# Mutating a minibinder against a peptidase C39-like domain

The target is a peptidase C39-like domain-containing protein from Eubacteriales.

Target sequence: MKIRLRKLSIILICAFISLNITNPINAKASWIYTTITTGFQKQERTNWCWVASARNMAVTKVSKVNVVKSQSNVVQIIKGSIKNETGSLRETSKAIKIFNVSCKSSYKFARLSFKTLKEKINKGGGVIMAMQNPLYGGHAVLLYGYDSNGKVKVYDPKKGPIICRYTDLRDGKTLSGYSYEQSIYY

Starting design, a 63-residue minibinder: MTEYERLEQKFAKLVDEVEEQFKNREEAKKYLKEYLKEKAKTKEGRILLRIFRKYEKYLYRRI

Predicted starting complex, target first:
């Protein structure tokens, strides 16, 4: 009887382990990141997600010690004054280069595919995901990592770092109806 | 670089040039649309107009 009870306990443990192997939840994910993943800033004003994300995208490539200008410095340069205003894709791409001259970027009026997003991260620089909400307008977040299970790491200049499923982020499920529409990339 | 990719780059440059001429984004978009309709007399112009129609919803959006 004692031996039978021990065998049943081993079977339950093996079944539990086997069930976990066949349905892994948060099992060992293999993460790939930008070259630098520290030194990101939150936005200093309510409409500065674009310039904050531009700074953080530069930081992924050259580190915060080489990104000396503030968000307000760069707003002043681009807008002619320090004002709490949204930015265009062009202004955001320009901001990245103003934060560091070696940080030249492109922009596209569409999503990059997840395959292309991963390829950009593999090269070490971040990607700005330009988001839109039908009621609240635009937002910008920085993609800086992905895993083998369809998850991503993004830095929201409002909320800080977020881990989420790419498809949920893309489709407006992660950020309260903000869906991914446009791209800024190296 | 493919010819389509070259024309996408040309289109992005044109979008920027038109934006600089207008204070109002809807005026810039309207001007660009009419400009590209006129250019659609050539194959390149027709491709550029097709690219405009693909991205029209997203042009000059703010973040």
């Amino acid at each position: 009887m004692k031996i039978r009870l021990r065998k049943l306990s081993i079977i339950l443990i093996c079944a539990f382990i086997s069930l976990n192997i066949t349905n892994p939840i948060n099992a060992k994910a293999s993460w790939i990141y930008t070259t630098i993943t520290t030194g990101f800033q939150k936005q200093e004003r309510t409409n500065w997600c674009w310039v904050a994300s531009a700074r953080n995208m530069a930081v992924t490539k050259v580190s915060k010690v080489n990104v000396v200008k503030s968000q307000s410095n760069v707003v002043q340069i681009i807008k002619g004054s320090i004002k709490n205003e949204t930015g265009s894709l062009r202004e955001t791409s320009k901001a990245i280069k103003i934060f560091n001259v070696s940080c030249k970027s492109s922009y596209k009026f569409a999503r990059l595919s997840f395959k292309t997003l991963k390829e950009k991260i593999n090269k070490g620089g971040g990607v700005i995901m330009a988001m839109q909400n039908p009621l609240y307008g635009g937002h910008a977040v920085l993609l800086y990592g992905y895993d083998s299970n369809g998850k991503v790491k993004v830095y929201d200049p409002k909320k800080g770092p977020i881990i989420c499923r790419y498809t949920d982020l893309r489709d407006g499920k992660t950020l309260s109806g903000y869906s991914y529409e446009q791209s800024i990339y190296y | 670089m493919t010819e389509y990719e070259r024309l996408e780059q040309k289109f992005a440059k044109l979008v920027d040039e038109v934006e600089e001429q207008f204070k109002n984004r809807e005026e810039a978009k309207k001007y660009l649309k009419e400009y590209l309709k006129e250019k659609a007399k050539t194959k390149e112009g027709r491709i550029l107009l097709r690219i405009f129609r693909k991205y029209e919803k997203y042009l000059y959006r703010r973040i």

All structures and outcomes here are computed, and none has been measured.

The binder's F11 and V15 (helix 1), Y55 (helix 3) and L59 (terminal loop) gather around target F109. Its acidic D16, E19 and E20 meet target R90. At its tail, R61 and R62 form salt bridges with target E181 and E91, while I63 nestles against target W50, A130 and G138 to A140.

All mutations are in the binder. Each variant is built from and compared with the working design, the best so far.

## Y55F + R62E + I63L

This variant is predicted to bind much less tightly than the starting design, and has no reliable pose. Y55F removes a hydroxyl beside target F109, R62E turns the partner of target E91 into a like charge, and I63L reshapes the terminal side chain. Charge repulsion is a plausible cause, though not isolated here.

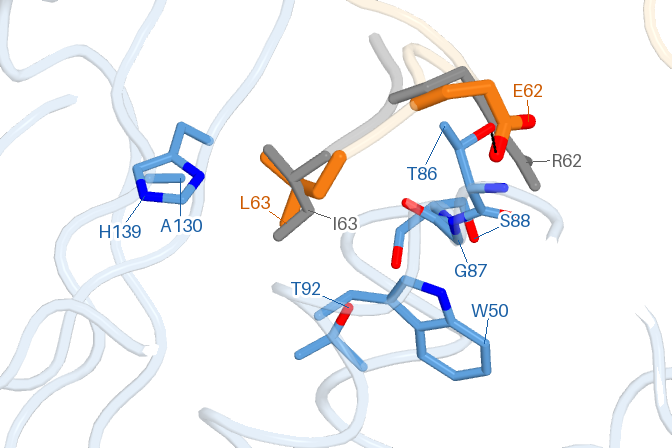
I63L and R62E near target W50, T86 and H139, with old side chains gray, new ones orange and target residues blue. Throughout, dashed lines are the polar contacts of just the one model drawn; the text goes by what most predictions agree on, which may be fewer bonds.

## Y58M

With Y58M, modelled binding is about as strong as before. This helix 3 position stops packing against target E181 but retains its backbone hydrogen bond to target Q182, suggesting that the ring contributes little. The working design stays unchanged.

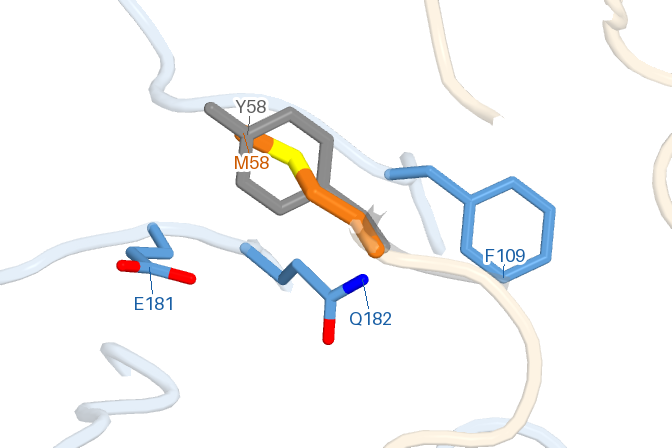
Y58M with target F109, E181 and Q182.

## E8Q + V15P + D16E

These mutations make predicted binding worse, and the pose becomes uncertain. Binder E8 only grazes target K108, but V15 rests on target F109 and D16 hydrogen-bonds to target Y107. Proline may distort helix 1, and the longer glutamate may fit poorly. None is kept.

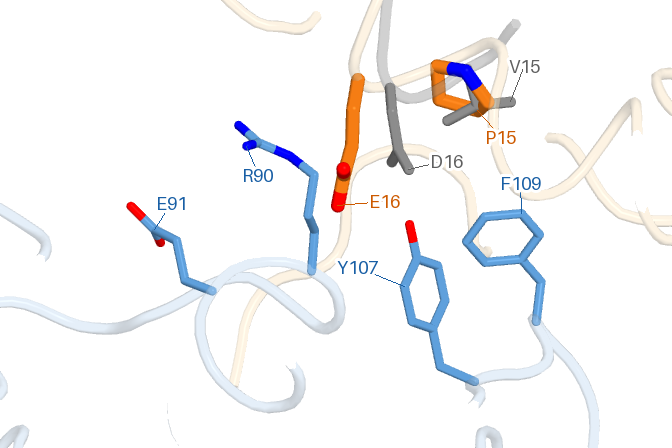
D16E and V15P, overlaid on the earlier pose, with target R90, Y107 and F109.

## F11A + D16E + R62L

This variant is expected to bind far worse, with no dependable placement. Alanine removes a ring from target F109, glutamate lengthens the side chain beside target R90, and leucine cannot supply arginine's polar bonds to target T86 and E91. Any could contribute, and all are dropped.

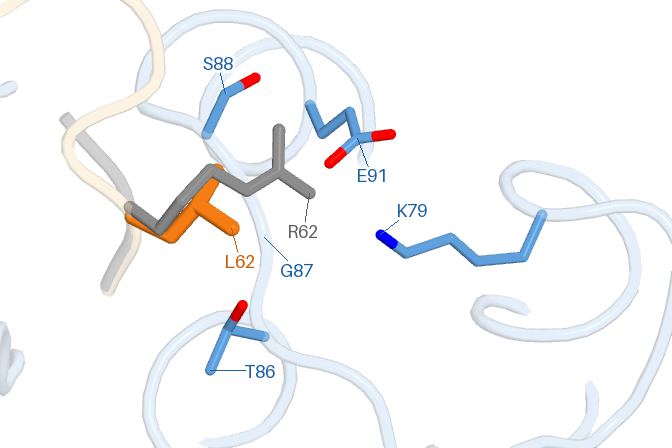
R62L with target K79, T86 and E91.

## L59R

When L59R is introduced, the predicted complex is weaker and its geometry uncertain. Binder L59 lies against target F109, so a long, charged side chain probably suits this hydrophobic cluster poorly. Leucine stays.

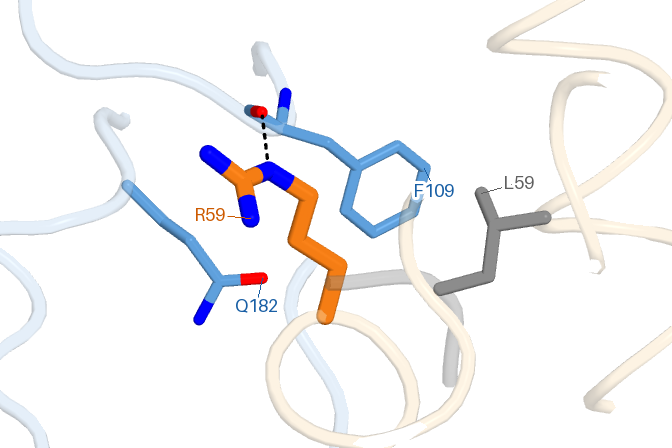
L59R with target F109 and Q182.

## V15I + I63G

This variant is predicted to bind much less tightly and lacks a trustworthy pose. V15I adds a carbon beside target F109, while I63G deletes the side chain lodged against target W50, A130 and H139. Emptying that pocket seems the likelier cause, but the two are not separated. Neither is retained.

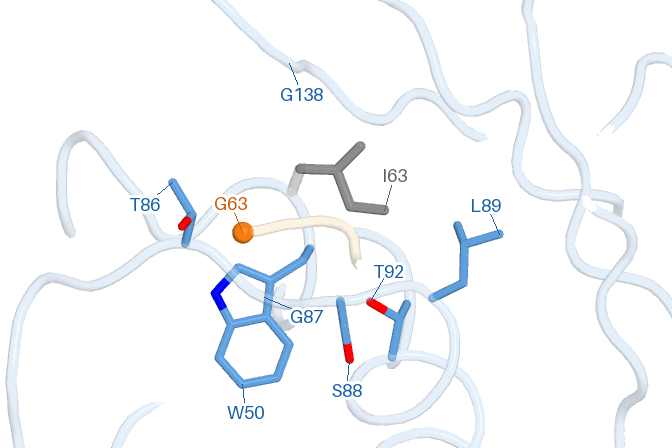
I63G, overlaid on the earlier pose, with target W50, G87 and T92.

## R61E + R62Q + I63E

Modelled binding is far weaker with this set, and no clear pose emerges. The tail loses the positive charges that pair with target E181 and E91, and its hydrophobic end becomes acidic. Repulsion and the cost of burying a charge could both matter. The set is discarded.

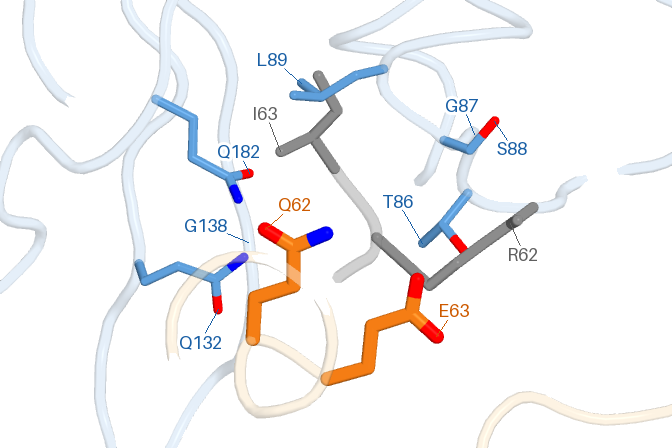
I63E and R62Q, overlaid on the earlier pose, with target T86, G87 and Q132.

## A12I + Y58N + L59I

Together these mutations improve predicted binding. In helix 1, I12 packs against target Y107 and F109, which alanine hardly reaches. Binder N58 gives up packing on target E181 but contacts target F109 and Q182, and its amide hydrogen-bonds to the F109 backbone. Binder I59 only brushes F109. The new contacts may outweigh the losses, and all three mutations enter the working design.

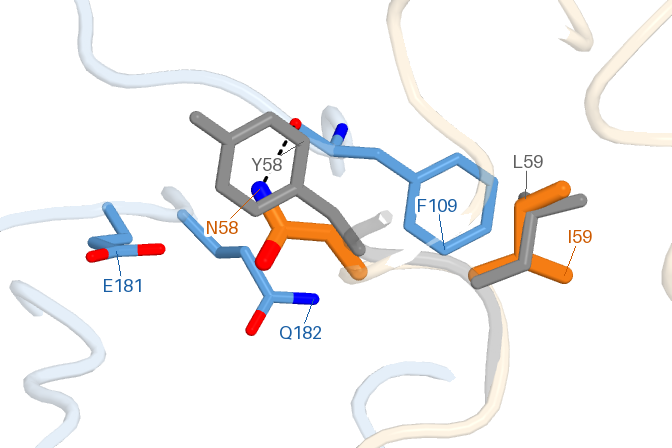
Y58N and L59I with target F109, E181 and Q182.

## Y60F

The Y60F variant is expected to bind better and becomes the working design. Neither tyrosine nor phenylalanine at this loop position touches the target consistently, so the contacts do not explain why losing the hydroxyl helps.

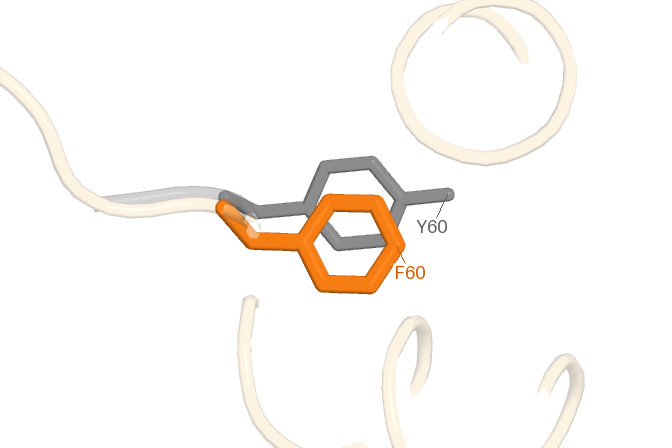
Y60F, with no target residue close enough to be drawn.

## E19K + Y55A + K57L

When these are introduced, the computed complex is much weaker, with no settled pose. In the working design, E19 just grazes target S88, Y55 covers target F109 and A110, and K57 pairs with target E181. The variant removes both ring and salt bridge, and may bring a positive charge near target R90. It is set aside.

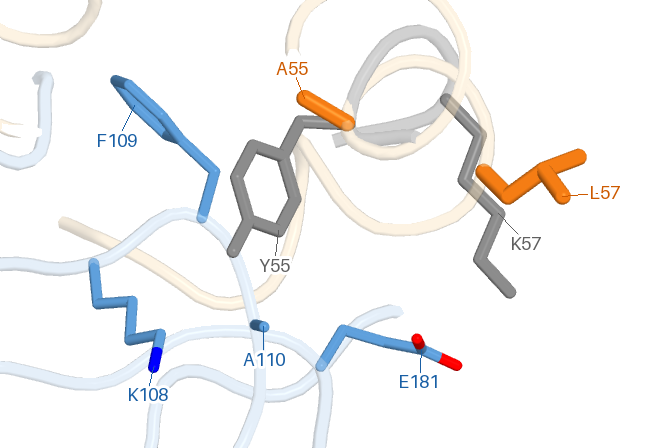
Y55A and K57L, overlaid on the earlier pose, with target F109, A110 and E181.

## D16P + R61F + R62S

This variant is predicted to bind much less tightly. Binder P16 still touches target R90 but loses the hydrogen bond to target Y107, and F61 rests on target Q132 without arginine's hydrogen bond. The short S62 keeps only a hydrogen bond to target T86. Binder K57 also loses its salt bridge to target E181. This broad loss of polar contacts probably explains the decline, and nothing is carried forward.

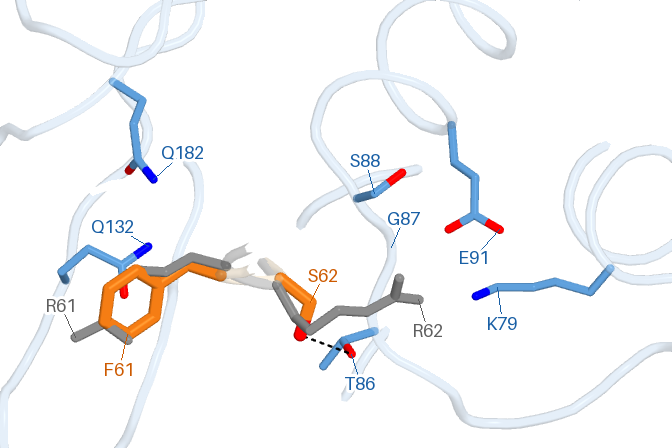
R62S and R61F with target T86, E91 and Q132.

## V15T + K29L

Modelled binding is stronger with this pair, and both are kept. Threonine, similar in shape to valine, preserves packing against target F109, while position 29 in helix 2 has no lasting target contact. Binder E19 gains a hydrogen bond to target S88 and packs against target R90, though it also nears the like-charged E91, and binder R62 leaves S88. A small shift in fit may be responsible, but neither mutation can be credited alone.

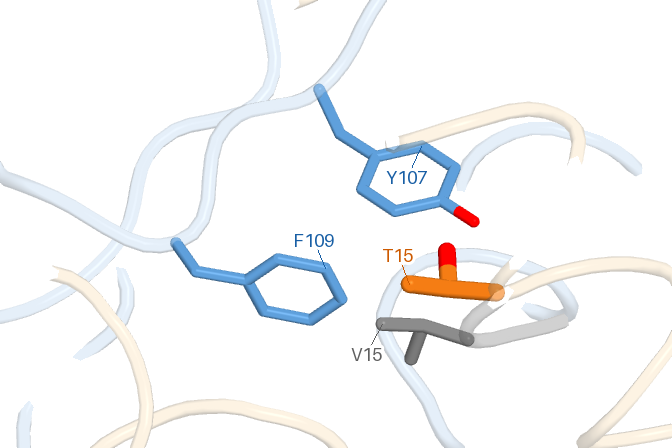
V15T with target Y107 and F109.

## L14I + I51L + R62K

These mutations make predicted binding better and join the working design. Positions 14 and 51, in helices 1 and 3, make no persistent target contact. Binder K62 retains packing on target G87 and a backbone hydrogen bond to target Q132, and still lies near the positive K79, but loses arginine's bonds to target T86 and E91. The contacts do not account for the gain, which might come from packing within the binder.

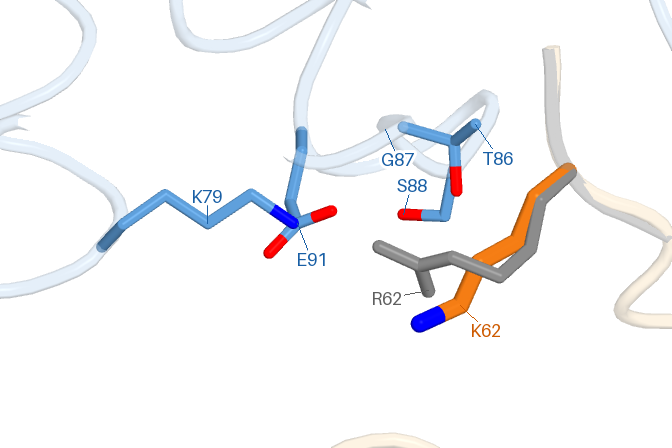
R62K with target K79, T86, G87 and E91.

## T15L + D16W + Y55I

This variant is expected to bind far worse. Binder L15 and I55 still touch target F109, but I55 misses target A110. Binder W16 packs against and hydrogen-bonds to target Y107 while abandoning R90. Binder F11 and I12 lose their packing on the target, suggesting that the bulkier residues displace helix 1. New contacts from binder E19, N58 and F60 do not compensate, and the working design stands.

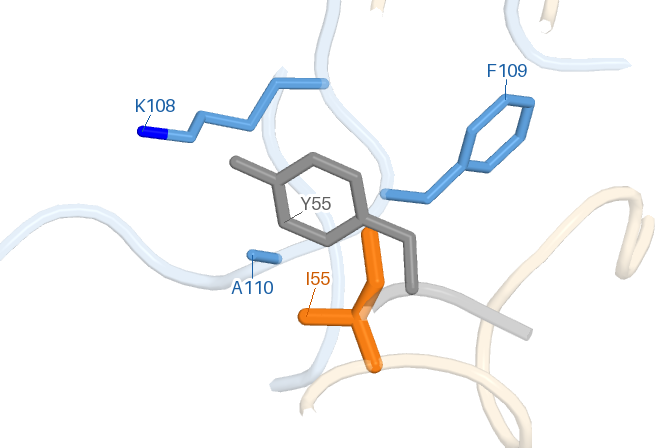
Y55I with target K108, F109 and A110.

## F11M + I59M + R61A

When this set is introduced, the predicted complex is weaker. Binder M59 maintains contact with target F109, but M11 loses the contact made by phenylalanine. Binder A61 gives up hydrogen bonds to target Q132 and Q182. These losses apparently outweigh a new salt bridge between binder K62 and target E91, and the set is not adopted.

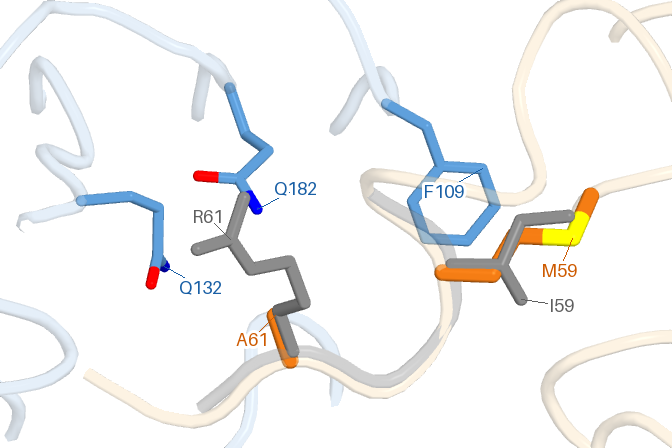
R61A and I59M with target F109, Q132 and Q182.

## The resulting design

The best design carries A12I + L14I + V15T + K29L + I51L + Y58N + L59I + Y60F + R62K. It is predicted to bind far better than the starting design, with a confidently modelled interface.

Final sequence: MTEYERLEQKFIKITDEVEEQFKNREEALKYLKEYLKEKAKTKEGRILLRLFRKYEKNIFRKI

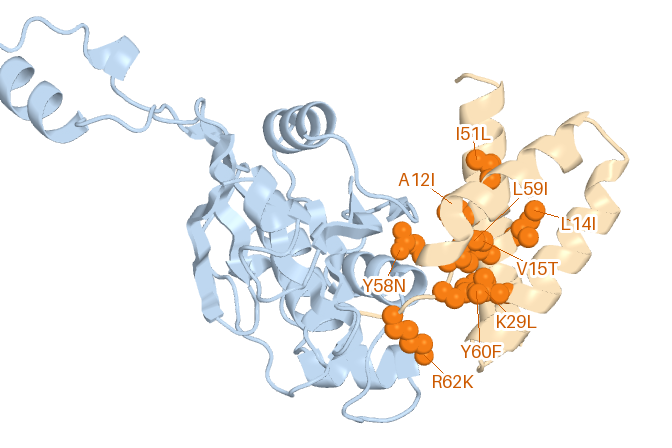
The whole final complex, with the target pale blue, the binder pale orange and side chains that differ from the start as orange spheres.

## What this target wants from a binder

The predictions favor surrounding target F109 with binder side chains: aromatic rings at 11 and 55, isoleucine at 12, a compact residue such as threonine at 15, and an aliphatic one at 59. Asparagine at 58 adds hydrogen bonds to the target backbone.

They also favor acidic binder residues at 16, 19 and 20 facing target R90, and basic ones at 57, 61 and 62. Binder K57 pairs with target E181 and R61 hydrogen-bonds to target Q132, although a salt bridge from position 62 appears dispensable. The terminal I63 fills the pocket by target W50, A130 and H139, and every variant replacing it fares much worse.

The models argue against arginine at 59, proline or extra bulk at 15 and 16, acidic residues in the tail, and removing the rings beside target F109. Apart from L59R, these warnings rest on combined mutations, so each position's share remains uncertain.